# Reading an antibody interface: a Rap1a-domain immunity protein and its binder

## The helical face and the starting design

The target is a Rap1a immunity protein domain-containing protein from unclassified Sphingomonas. The binder is an antibody Fv, one heavy-chain and one light-chain variable domain, numbered sequentially along each chain. Every structure and every verdict on binding below is computed; nothing has been measured in a laboratory.

Target sequence: MSVGTFLTRADALKAQGIGAMLSPEFAALRDEAKAATRQLRAEDEARRAAGKRPIACVPEGSSVGIMKMLDGLNALSPAEKKQPLKDGYARVLAKRYPCG

Starting design, heavy chain and light chain: VH: EVQLLESGGGLVQPGGSLRLSCAASGFLIRTFDMAWVRQAPGKGLEWVSLLSEDADLIYYADSVKGRFTISRDNSKNTLFLQMNRLRVEDTAVYFCVRLTVTPTTLKILWGRGTLVTVSS VL: DIQMTQSPSTLSASVGDRVTMTCRASQTVGTKLAWYQQKPGKAPKLLIYQASTLQSGIPSRFSGSGSGTEFTLTISSLQPDDVATYYCQQHYKGTTFGLGTKVEIK

Backbone model:
């Protein structure tokens, strides 16, 4: 899904408070975000193996909280919000965990 | 082995305070959504407060908002519930829980519970 | 919130009896329903999730059925160890527990 679609669904759930946190729909959105994070980590492993600069330098055991991730995604440009969720996550993580 | 052990319950007068602790073993609390659930004597189960794994999402039941504070100490692998301005209706067994939330299921790992009695 | 109504509130039966109890939701919860067993002084124990899937380690005499708004927990042959209060819990929109069905031996 796009960043924009993800944000629309996440914002609607966030407005529901505790119902959102315990809902299957919120769990599905969290799974989408985790999948995007795993895809970024796999791409950075391939980049390092090819001698390329990684997109982000996330420390082991570290992650961006879902609320801070939503804030980062909401701050993206309209053009960036049309991109796949993976790419939006990559931009947020690159800003949060720069490689140098 | 995976378990949750609550402590800090007891008898307290209305208006008093208690701090509940929940020591986790066999897993890291920072990697799970955690919550407190209470059960008044002879009554059903009530969600009291939840803390997301990343600590960015916090919930309180309307009946405890402004009086209770959930927190954790990741270095001690311990969840807390600070309960202030206690009322008689807060009398219950308080369970610490670990949540596994999927698109199809909500699985709950329960602690043993700690009794809080609010009485004059 | 989705309200969960359990019936009966108390159920008495003999060892070996087939026991059924029901859980009704105020609106559809699909199949997103769990059953818990709670004995006095103990925490609730998961029996069934997703309406009909038996949790690992739970005896096969327990079964669940239903979808939407009506759900049934069945004990095919009641044992003394099954004396407890049984709660349903929905996971469709947030979560709520029913008030329980207390099962007793005659």
């Amino acid at each position: 899904m796009s960043v924009g679609t993800f944000l629309t669904r996440a914002d609607a759930l966030k407005a529901q408070g505790i119902g959102a946190m315990l809902s299957p729909e919120f769990a599905a959105l969290r799974d989408e975000a985790k999948a995007a994070t795993r895809q970024l980590r796999a791409e950075d492993e391939a980049r390092r193996a090819a001698g390329k600069r990684p997109i982000a330098c996330v420390p082991e055991g570290s992650s961006v909280g879902i609320m801070k991730m939503l804030d980062g995604l909401n701050a993206l440009s309209p053009a960036e919000k049309k991109q796949p969720l993976k790419d939006g996550y990559a931009r947020v993580l690159a800003k949060r965990y720069p490689c140098g | 082995e995976v378990q949750l052990l609550e402590s800090g319950g007891g008898l307290v007068q209305p208006g008093g305070s208690l701090r509940l602790s929940c020591a986790a073993s066999g897993f890291l609390i920072r990697t799970f959504d955690m919550a407190w659930v209470r059960q008044a004597p002879g009554k059903g189960l009530e969600w009291v407060s939840l803390l997301s794994e990343d600590a960015d999402l916090i919930y309180y039941a309307d009946s405890v908002k402004g009086r209770f504070t959930i927190s954790r100490d990741n270095s001690k692998n311990t969840l807390f519930l600070q309960m202030n301005r206690l009322r008689v209706e807060d009398t219950a067994v308080y369970f610490c829980v670990r949540l596994t939330v999927t698109p199809t299921t909500l699985k709950i790992l329960w602690g043993r519970g700690t009794l809080v009695t609010v009485s004059s | 919130d989705i309200q969960m109504t359990q019936s009966p509130s108390t159920l008495s039966a003999s060892v070996g009896d087939r026991v059924t109890m029901t859980c009704r939701a105020s609106q559809t919860v699909g199949t997103k329903l769990a059953w818990y067993q709670q004995k006095p002084g103990k925490a609730p124990k998961l029996l069934i999730y997703q309406a009909s899937t038996l949790q690992s380690g739970i005896p096969s005499r327990f079964s669940g059925s239903g979808s939407g708004t009506e759900f049934t927990l069945t004990i095919s042959s009641l044992q003394p160890d099954d004396v407890a209060t049984y709660y349903c819990q929905q996971h469709y929109k947030g979560t709520t527990f029913g008030l329980g069905t207390k099962v007793e031996i005659k």

The modelled binder sits mainly on the target's helical stretch from Ala15 to Lys34, and also reaches a second patch from Gly65 to Lys68. Target Leu22 lies near the middle, touched by both chains. Heavy-chain Leu50 and Leu57 supply greasy contacts around target Ile18, Met21, Leu22 and Phe26. Heavy-chain Asp33 and Glu53 both form salt bridges with target Arg30. Heavy-chain Asp54 and Asp56 serve the second patch, while light-chain Lys32, His91, Gly94 and Thr95 cover the helix's near end and the turn at Ser23 and Pro24.

Each trial changes one or two residues of the best design so far and is compared with it.

## CDR-H2, CDR-L3 and their neighbours

Trial 1 combines two substitutions, heavy-chain Leu51 to Phe in CDR-H2 and light-chain Tyr92 to Glu in CDR-L3. Applied to this binder, they are predicted to yield a binder of the target equivalent to the best design so far, which stays unchanged. Leu51 has no steady target contact, and Phe51 only grazes target Met21. Tyr92 and Glu92 alike make slight contact with target Pro24. Both positions probably lie at the margin of the interface, where a change of side chain has little to act on.

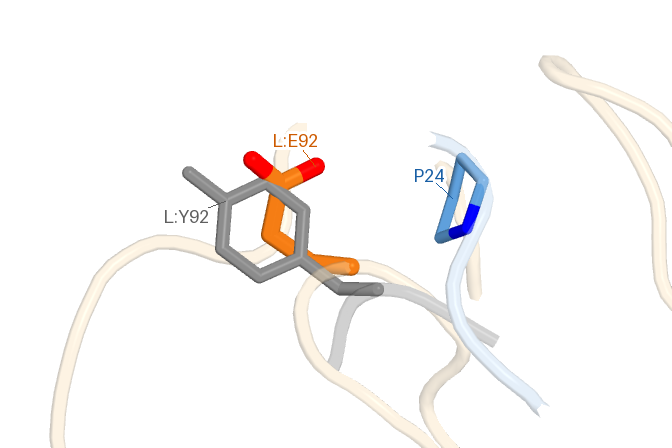
Light-chain Tyr92 to Glu beside target Pro24, with the old side chain gray, the new one orange and the target's residues blue. Dashes in these pictures mark polar contacts in a single prediction; only those that persist from model to model count as bonds in the text.

Trial 2 combines heavy-chain Asp56 to Gly in CDR-H2 with light-chain Tyr92 to Ala in CDR-L3. Here's the takeaway for the pair: predicted binding deteriorates, and neither substitution is kept. Asp56 rests against target Gly65 and Met67, and its side chain hydrogen-bonds to the backbone of target Lys68. Glycine has no side chain to do either job, which may explain the loss, though this trial cannot separate it from the change at 92. The model places neither new residue reliably.

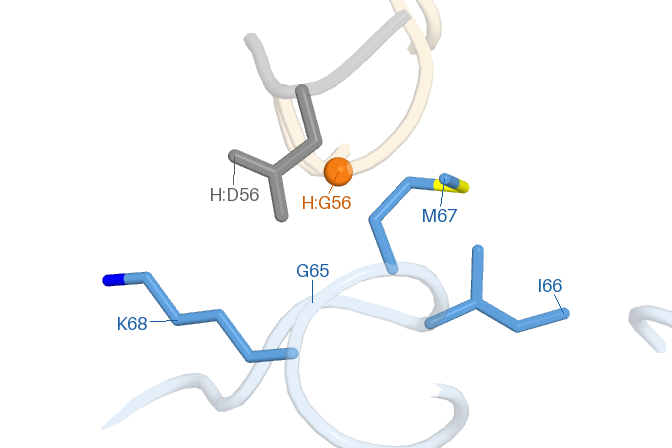
Heavy-chain Asp56 to Gly near target Gly65, Ile66, Met67 and Lys68.

Trial 3 is heavy-chain Leu99 to Met, in CDR-H3. It may render the binder, relative to the best design so far, equally potent at binding the target, by prediction, and leucine stays. Leu99 lightly meets target Leu22; Met99 makes a fuller contact with the same residue. Both side chains are nonpolar and similar in size, so the swap plausibly changes little, and the fuller contact brings no predicted gain.

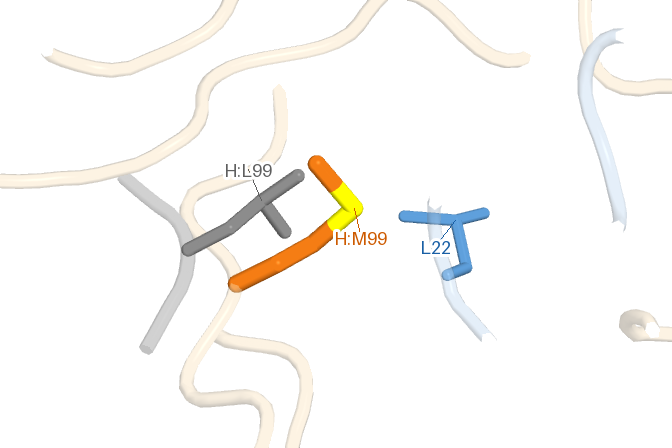
Heavy-chain Leu99 to Met against target Leu22.

Trial 4 is light-chain His91 to Asn, in CDR-L3. In this variant, the bond with the target is predicted to be weaker than in the best design so far, so histidine stays. His91 hydrogen-bonds through its side chain to the backbone of target Leu22 and lies against target Ser23 and Pro24. Asparagine is also polar but smaller and lacks the aromatic ring, so it may not fill the same space. The model gives it no dependable placement.

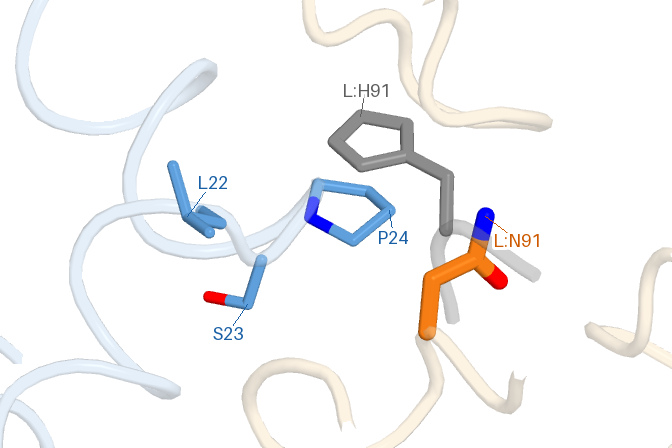
Light-chain His91 to Asn near target Leu22, Ser23 and Pro24.

Trial 5 is heavy-chain Asp56 to Tyr, in CDR-H2. Per the model, binding after this substitution moves downward relative to the best design so far, and aspartate stays. This time position 56 changes alone, so the predicted loss belongs to it. Asp56 brings contacts with target Gly65 and Met67 and a hydrogen bond to the backbone of target Lys68. Tyrosine is much bulkier and probably does not fit the space that the small, polar aspartate occupies; its pose is not trustworthy.

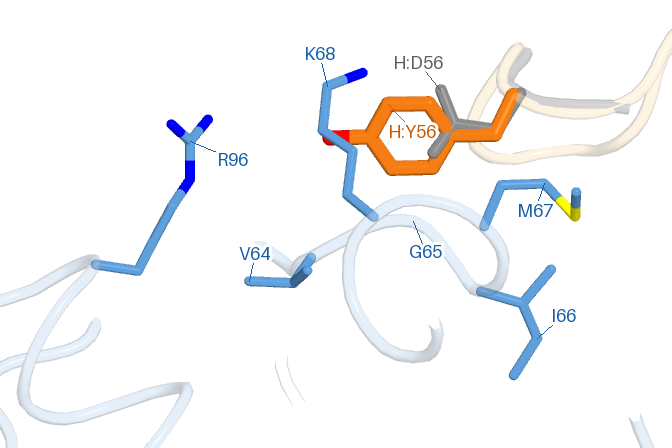
Heavy-chain Asp56 to Tyr, with the variant laid onto the earlier design's pose, near target Gly65, Ile66, Met67 and Lys68.

Trial 6 combines heavy-chain Asp54 to Asn in CDR-H2 with light-chain Gly94 to Leu in CDR-L3. Taken together, they may well bind the target as tightly as the best design so far, by prediction, and neither is carried forward. Asp54 touches target Gly65 and hydrogen-bonds to the backbone of Ile66; Asn54 keeps only light contacts from Ser63 to Ile66. Gly94 gives up a backbone-to-backbone hydrogen bond with target Gly19, while Leu94 gains contact with Gln16 and Gly19. A loss at one site may offset a gain at the other, but the trial cannot show it.

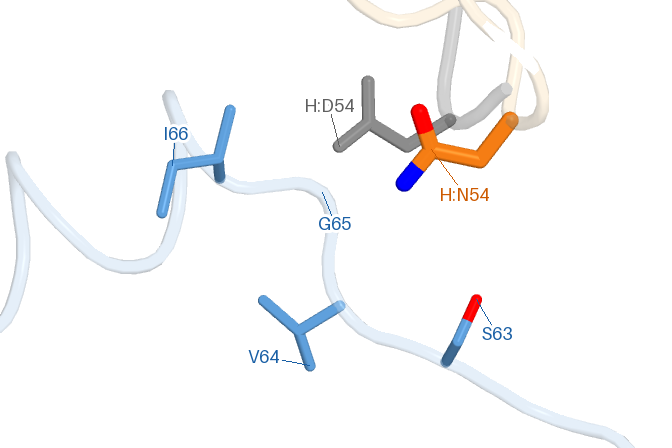
Heavy-chain Asp54 to Asn near target Ser63, Val64, Gly65 and Ile66.

Trial 7 is heavy-chain Glu53 to Asp, in CDR-H2. Applied to this binder, it is predicted to yield a binder of the target equivalent to the best design so far, and glutamate stays. Both residues form a salt bridge with target Arg30. The negative charge survives the shortening of the side chain, which probably accounts for the even result, although heavy-chain Leu50 loses its contact with target Met21.

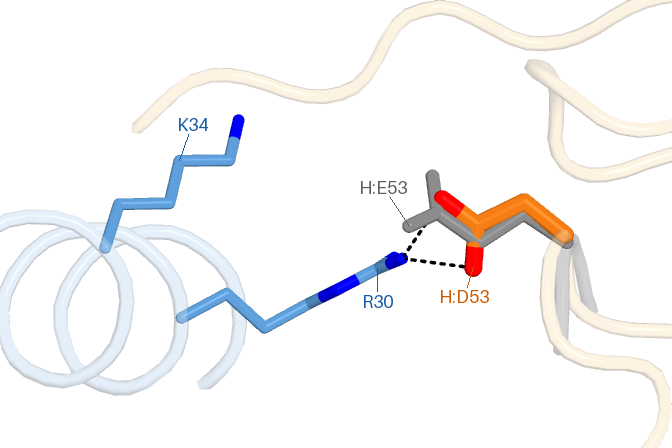
Heavy-chain Glu53 to Asp near target Arg30 and Lys34.

## The nonpolar centre, where CDR-H2 meets CDR-H3

Trial 8 combines heavy-chain Leu57 to Ile in CDR-H2 with heavy-chain Val101 to Asn in CDR-H3. Here's the takeaway for the pair: predicted binding improves, and both substitutions are carried forward. Leu57 covers target Met21 and Phe26; Ile57 keeps those and adds Ile66 and Met67. Val101 rests on target Leu22, whereas the side chain of Asn101 hydrogen-bonds to the backbone of Met21 and Ser23 and touches Ala27. A polar side chain can satisfy exposed backbone groups that valine cannot, which may help, but the shares of the two changes are not separated here.

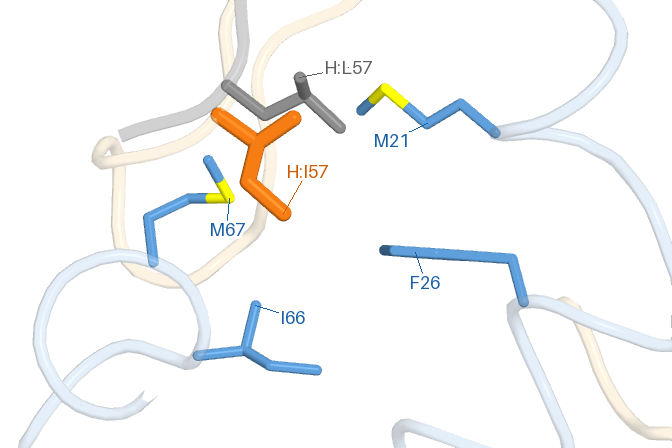
Heavy-chain Leu57 to Ile near target Met21, Phe26, Ile66 and Met67.

Trial 9 combines heavy-chain Asp33 to Tyr in CDR-H1 with heavy-chain Asn101 to Tyr in CDR-H3. Together they may render the binder, relative to the best design so far, far less potent at binding the target, by prediction; neither is kept. Asp33 holds a salt bridge with target Arg30, and Asn101 bonds to the backbone of Met21 and Ser23. Tyrosine carries no negative charge to pair with arginine, a likely part of the loss. Neither tyrosine is placed reliably, and the blame cannot be divided.

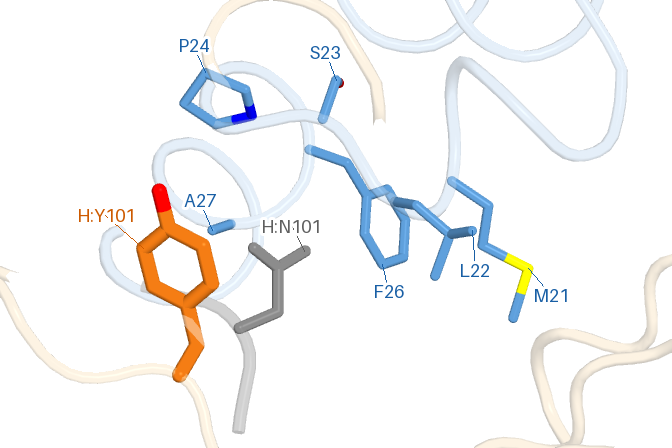
Heavy-chain Asn101 to Tyr, with the variant laid onto the earlier design's pose, near target Met21, Leu22, Ser23 and Ala27.

## The charged edge at Arg30 and Lys34

Trial 10 combines heavy-chain Ile29 to Val in CDR-H1 with heavy-chain Glu53 to Tyr in CDR-H2. In this variant, the bond with the target is predicted to be stronger than in the best design so far, and both substitutions are carried forward. Position 29 has no steady target contact before or after. Glu53, by now modelled in a salt bridge with target Lys34, gives way to a tyrosine lying against Arg30. An aromatic ring can cover the long arginine side chain, which may outweigh the lost charge pair. Elsewhere, light-chain Lys32 gains a salt bridge with target Glu25, while light-chain His91 loses its bond to the Leu22 backbone.

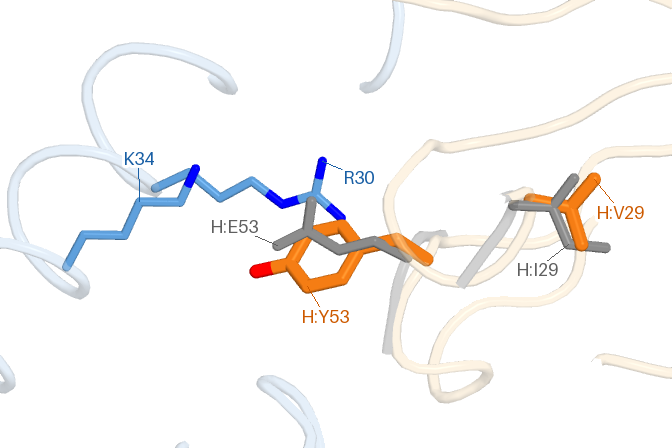
Heavy-chain Glu53 to Tyr and Ile29 to Val, with target Arg30 and Lys34.

Trial 11 is heavy-chain Tyr53 to Pro, in CDR-H2. Per the model, binding after this substitution moves downward relative to the best design so far, and tyrosine stays. Tyr53 lies against target Arg30, which Pro53 scarcely reaches. Proline is smaller and has no aromatic ring, so it probably covers the arginine less well. Other contacts shift too: light-chain Lys32 loses its salt bridge with target Glu25, though His91 regains its bond to the Leu22 backbone.

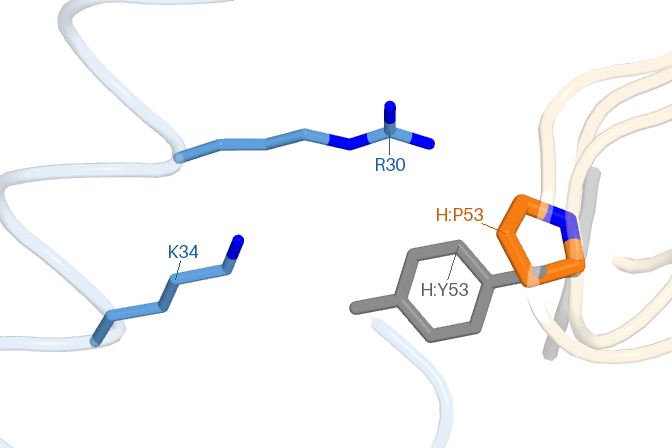
Heavy-chain Tyr53 to Pro near target Arg30 and Lys34.

## The CDR-H3 loop and the floor beneath it

Trial 12 combines heavy-chain Asn101 to Leu with heavy-chain Pro103 to Leu, both in CDR-H3. Taken together, they may well bind the target far less tightly than the best design so far, by prediction, and neither is kept. Leu101 trades the hydrogen bonds to the Met21 and Ser23 backbone for contacts with target Leu22, Ser23 and Ala27. Pro103 touches Ala27, Ala28 and Asp31; Leu103 keeps only Ala28. Leucine cannot replace asparagine's side-chain hydrogen bonds, a plausible cost, but the two positions are not separated.

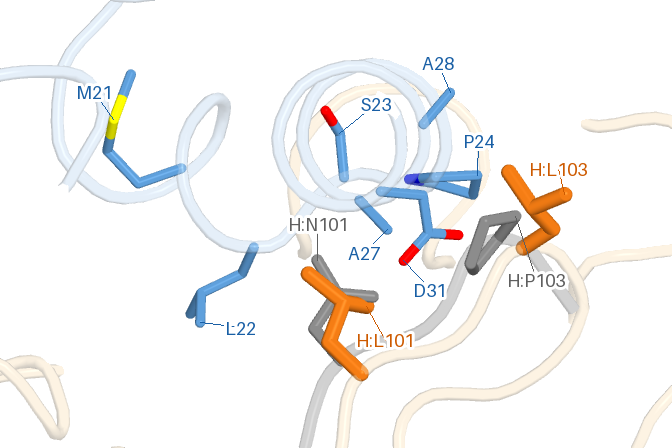
Heavy-chain Asn101 to Leu and Pro103 to Leu near target Met21, Ser23, Ala27, Ala28 and Asp31.

Trial 13 combines heavy-chain Asp33 to Thr in CDR-H1 with heavy-chain Leu50 to Glu in CDR-H2. Applied to this binder, they are predicted to yield a much looser binder of the target, and neither is kept. Asp33 pairs with target Arg30, and Leu50 lies against Ile18 and Met21. Threonine lacks the charge, and glutamate puts one beside nonpolar residues; either mismatch could contribute. The model finds no dependable position for the new side chains.

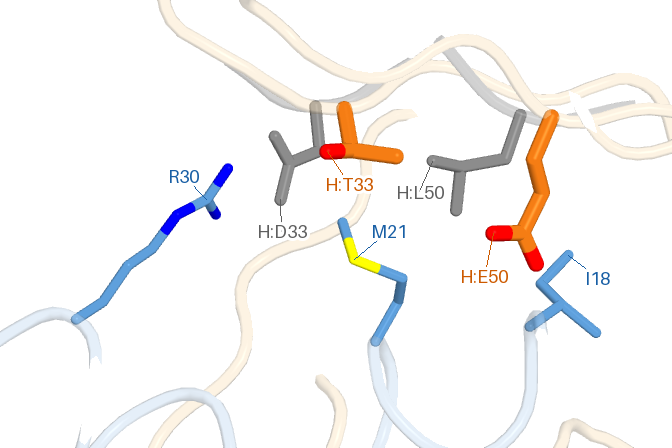
Heavy-chain Leu50 to Glu and Asp33 to Thr, with the variant laid onto the earlier design's pose, near target Ile18, Met21 and Arg30.

Trial 14 is heavy-chain Asn101 to Val, in CDR-H3, which restores the starting residue. Here's the takeaway: predicted binding deteriorates, and asparagine stays. Val101 gains contacts with target Leu22, Pro24 and Ala27 but loses the hydrogen bonds to the Met21 and Ser23 backbone, and heavy-chain Pro103 lets go of Ala27, Ala28 and Asp31. Because 101 changes alone, this supports asparagine in this background. Its polarity is the likely advantage, since valine's extra nonpolar contacts do not compensate.

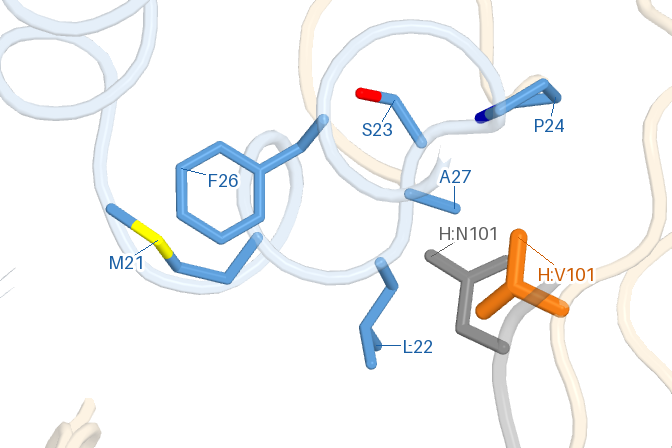
Heavy-chain Asn101 to Val near target Met21, Leu22, Ser23 and Ala27.

## The light-chain side, from Glu25 to Ile18

Trial 15 is light-chain Lys32 to Tyr, in CDR-L1. It may render the binder, relative to the best design so far, more potent at binding the target, by prediction, and tyrosine is carried forward. Lys32 forms a salt bridge with target Glu25; Tyr32 hydrogen-bonds to the same residue and also lies against it. Tyrosine offers both a polar group and a broad ring, which may serve better than charge alone. Light-chain His91 also gains hydrogen bonds to Ser23 and to the backbone of Gly19.

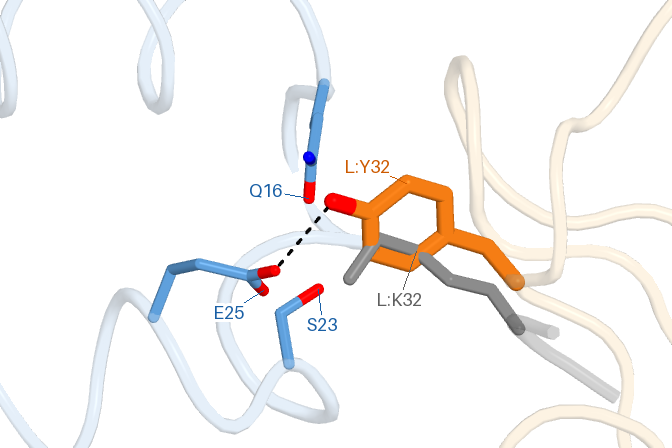
Light-chain Lys32 to Tyr near target Gln16, Ser23 and Glu25.

Trial 16 is light-chain Thr95 to Ile, in CDR-L3. In this variant, the bond with the target is predicted to be far weaker than in the best design so far, and threonine stays. Thr95 touches target Ile18, while Ile95 moves to Leu22. Light-chain Tyr32 also leaves Glu25 for Pro24. Isoleucine is larger and lacks threonine's polar group, so it may disturb the light chain's fit, but the contacts do not fully explain so large a drop.

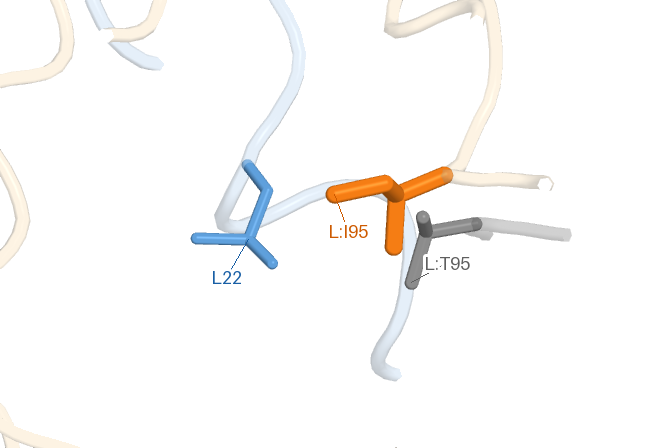
Light-chain Thr95 to Ile at target Leu22, with the old binder laid onto the new pose.

Trial 17 combines heavy-chain Tyr59 to Trp in CDR-H2 with light-chain Thr95 to Trp in CDR-L3. Per the model, binding after this pair moves sharply downward relative to the best design so far, and neither is kept. Trp59 stays on target Ile18, as Tyr59 does. Trp95 shifts from Ile18 to Leu22, and Tyr32 again loses Glu25. Tryptophan's bulk at 95 may force that shift, though the pairing leaves its share unproven.

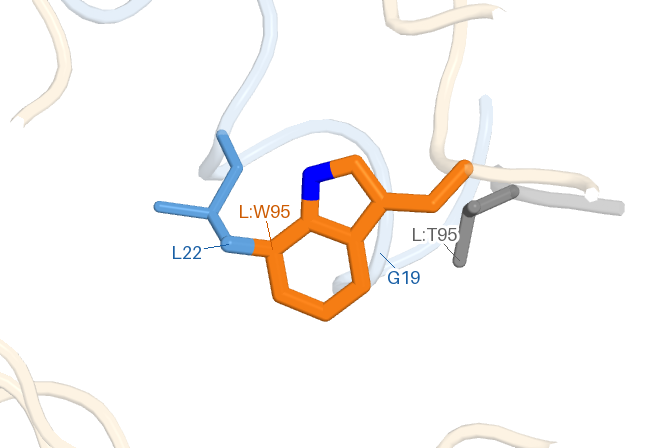
Light-chain Thr95 to Trp near target Gly19 and Leu22, with the old binder laid onto the new pose.

## The whole interface

The best design overall is the one from trial 15. It carries heavy-chain Ile29 to Val, Glu53 to Tyr, Leu57 to Ile and Val101 to Asn, plus light-chain Lys32 to Tyr, and is predicted to bind far better than the start.

Final design, heavy chain and light chain: VH: EVQLLESGGGLVQPGGSLRLSCAASGFLVRTFDMAWVRQAPGKGLEWVSLLSYDADIIYYADSVKGRFTISRDNSKNTLFLQMNRLRVEDTAVYFCVRLTNTPTTLKILWGRGTLVTVSS VL: DIQMTQSPSTLSASVGDRVTMTCRASQTVGTYLAWYQQKPGKAPKLLIYQASTLQSGIPSRFSGSGSGTEFTLTISSLQPDDVATYYCQQHYKGTTFGLGTKVEIK

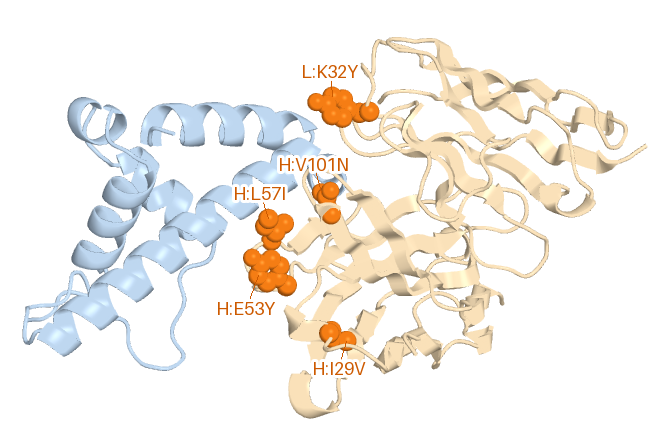
The whole final complex, target pale blue and binder pale orange, with the side chains that differ from the start as orange spheres.

## What this target wants from a binder

The predictions favor a nonpolar heavy-chain centre over target Ile18, Met21, Leu22 and Phe26. Leucine at 50 and isoleucine at 57 serve there, though isoleucine was only tried alongside another change. Leucine or methionine looks acceptable at 99. Within this greasy setting, heavy-chain 101 is predicted to do best with asparagine, which reaches the target's backbone; valine alone loses, and leucine and tyrosine fail in company with other changes.

Around target Arg30, the predictions favor aspartate at heavy-chain 33 and an aromatic tyrosine at 53. Both replacements at 33 came with a second change, so its importance is likely rather than isolated. At the Gly65 to Lys68 patch, they favor a small, acidic aspartate at heavy-chain 56 and disfavor bulky tyrosine.

On the light chain, they favor tyrosine at 32 for Glu25, histidine at 91 for the turn around Leu22 and Ser23, and compact threonine at 95. The patterns to avoid are a charge facing the nonpolar centre, nonpolar side chains at heavy-chain 101, and bulk at light-chain 95. More contacts alone are a poor guide: several variants gain some and are still predicted to bind less well.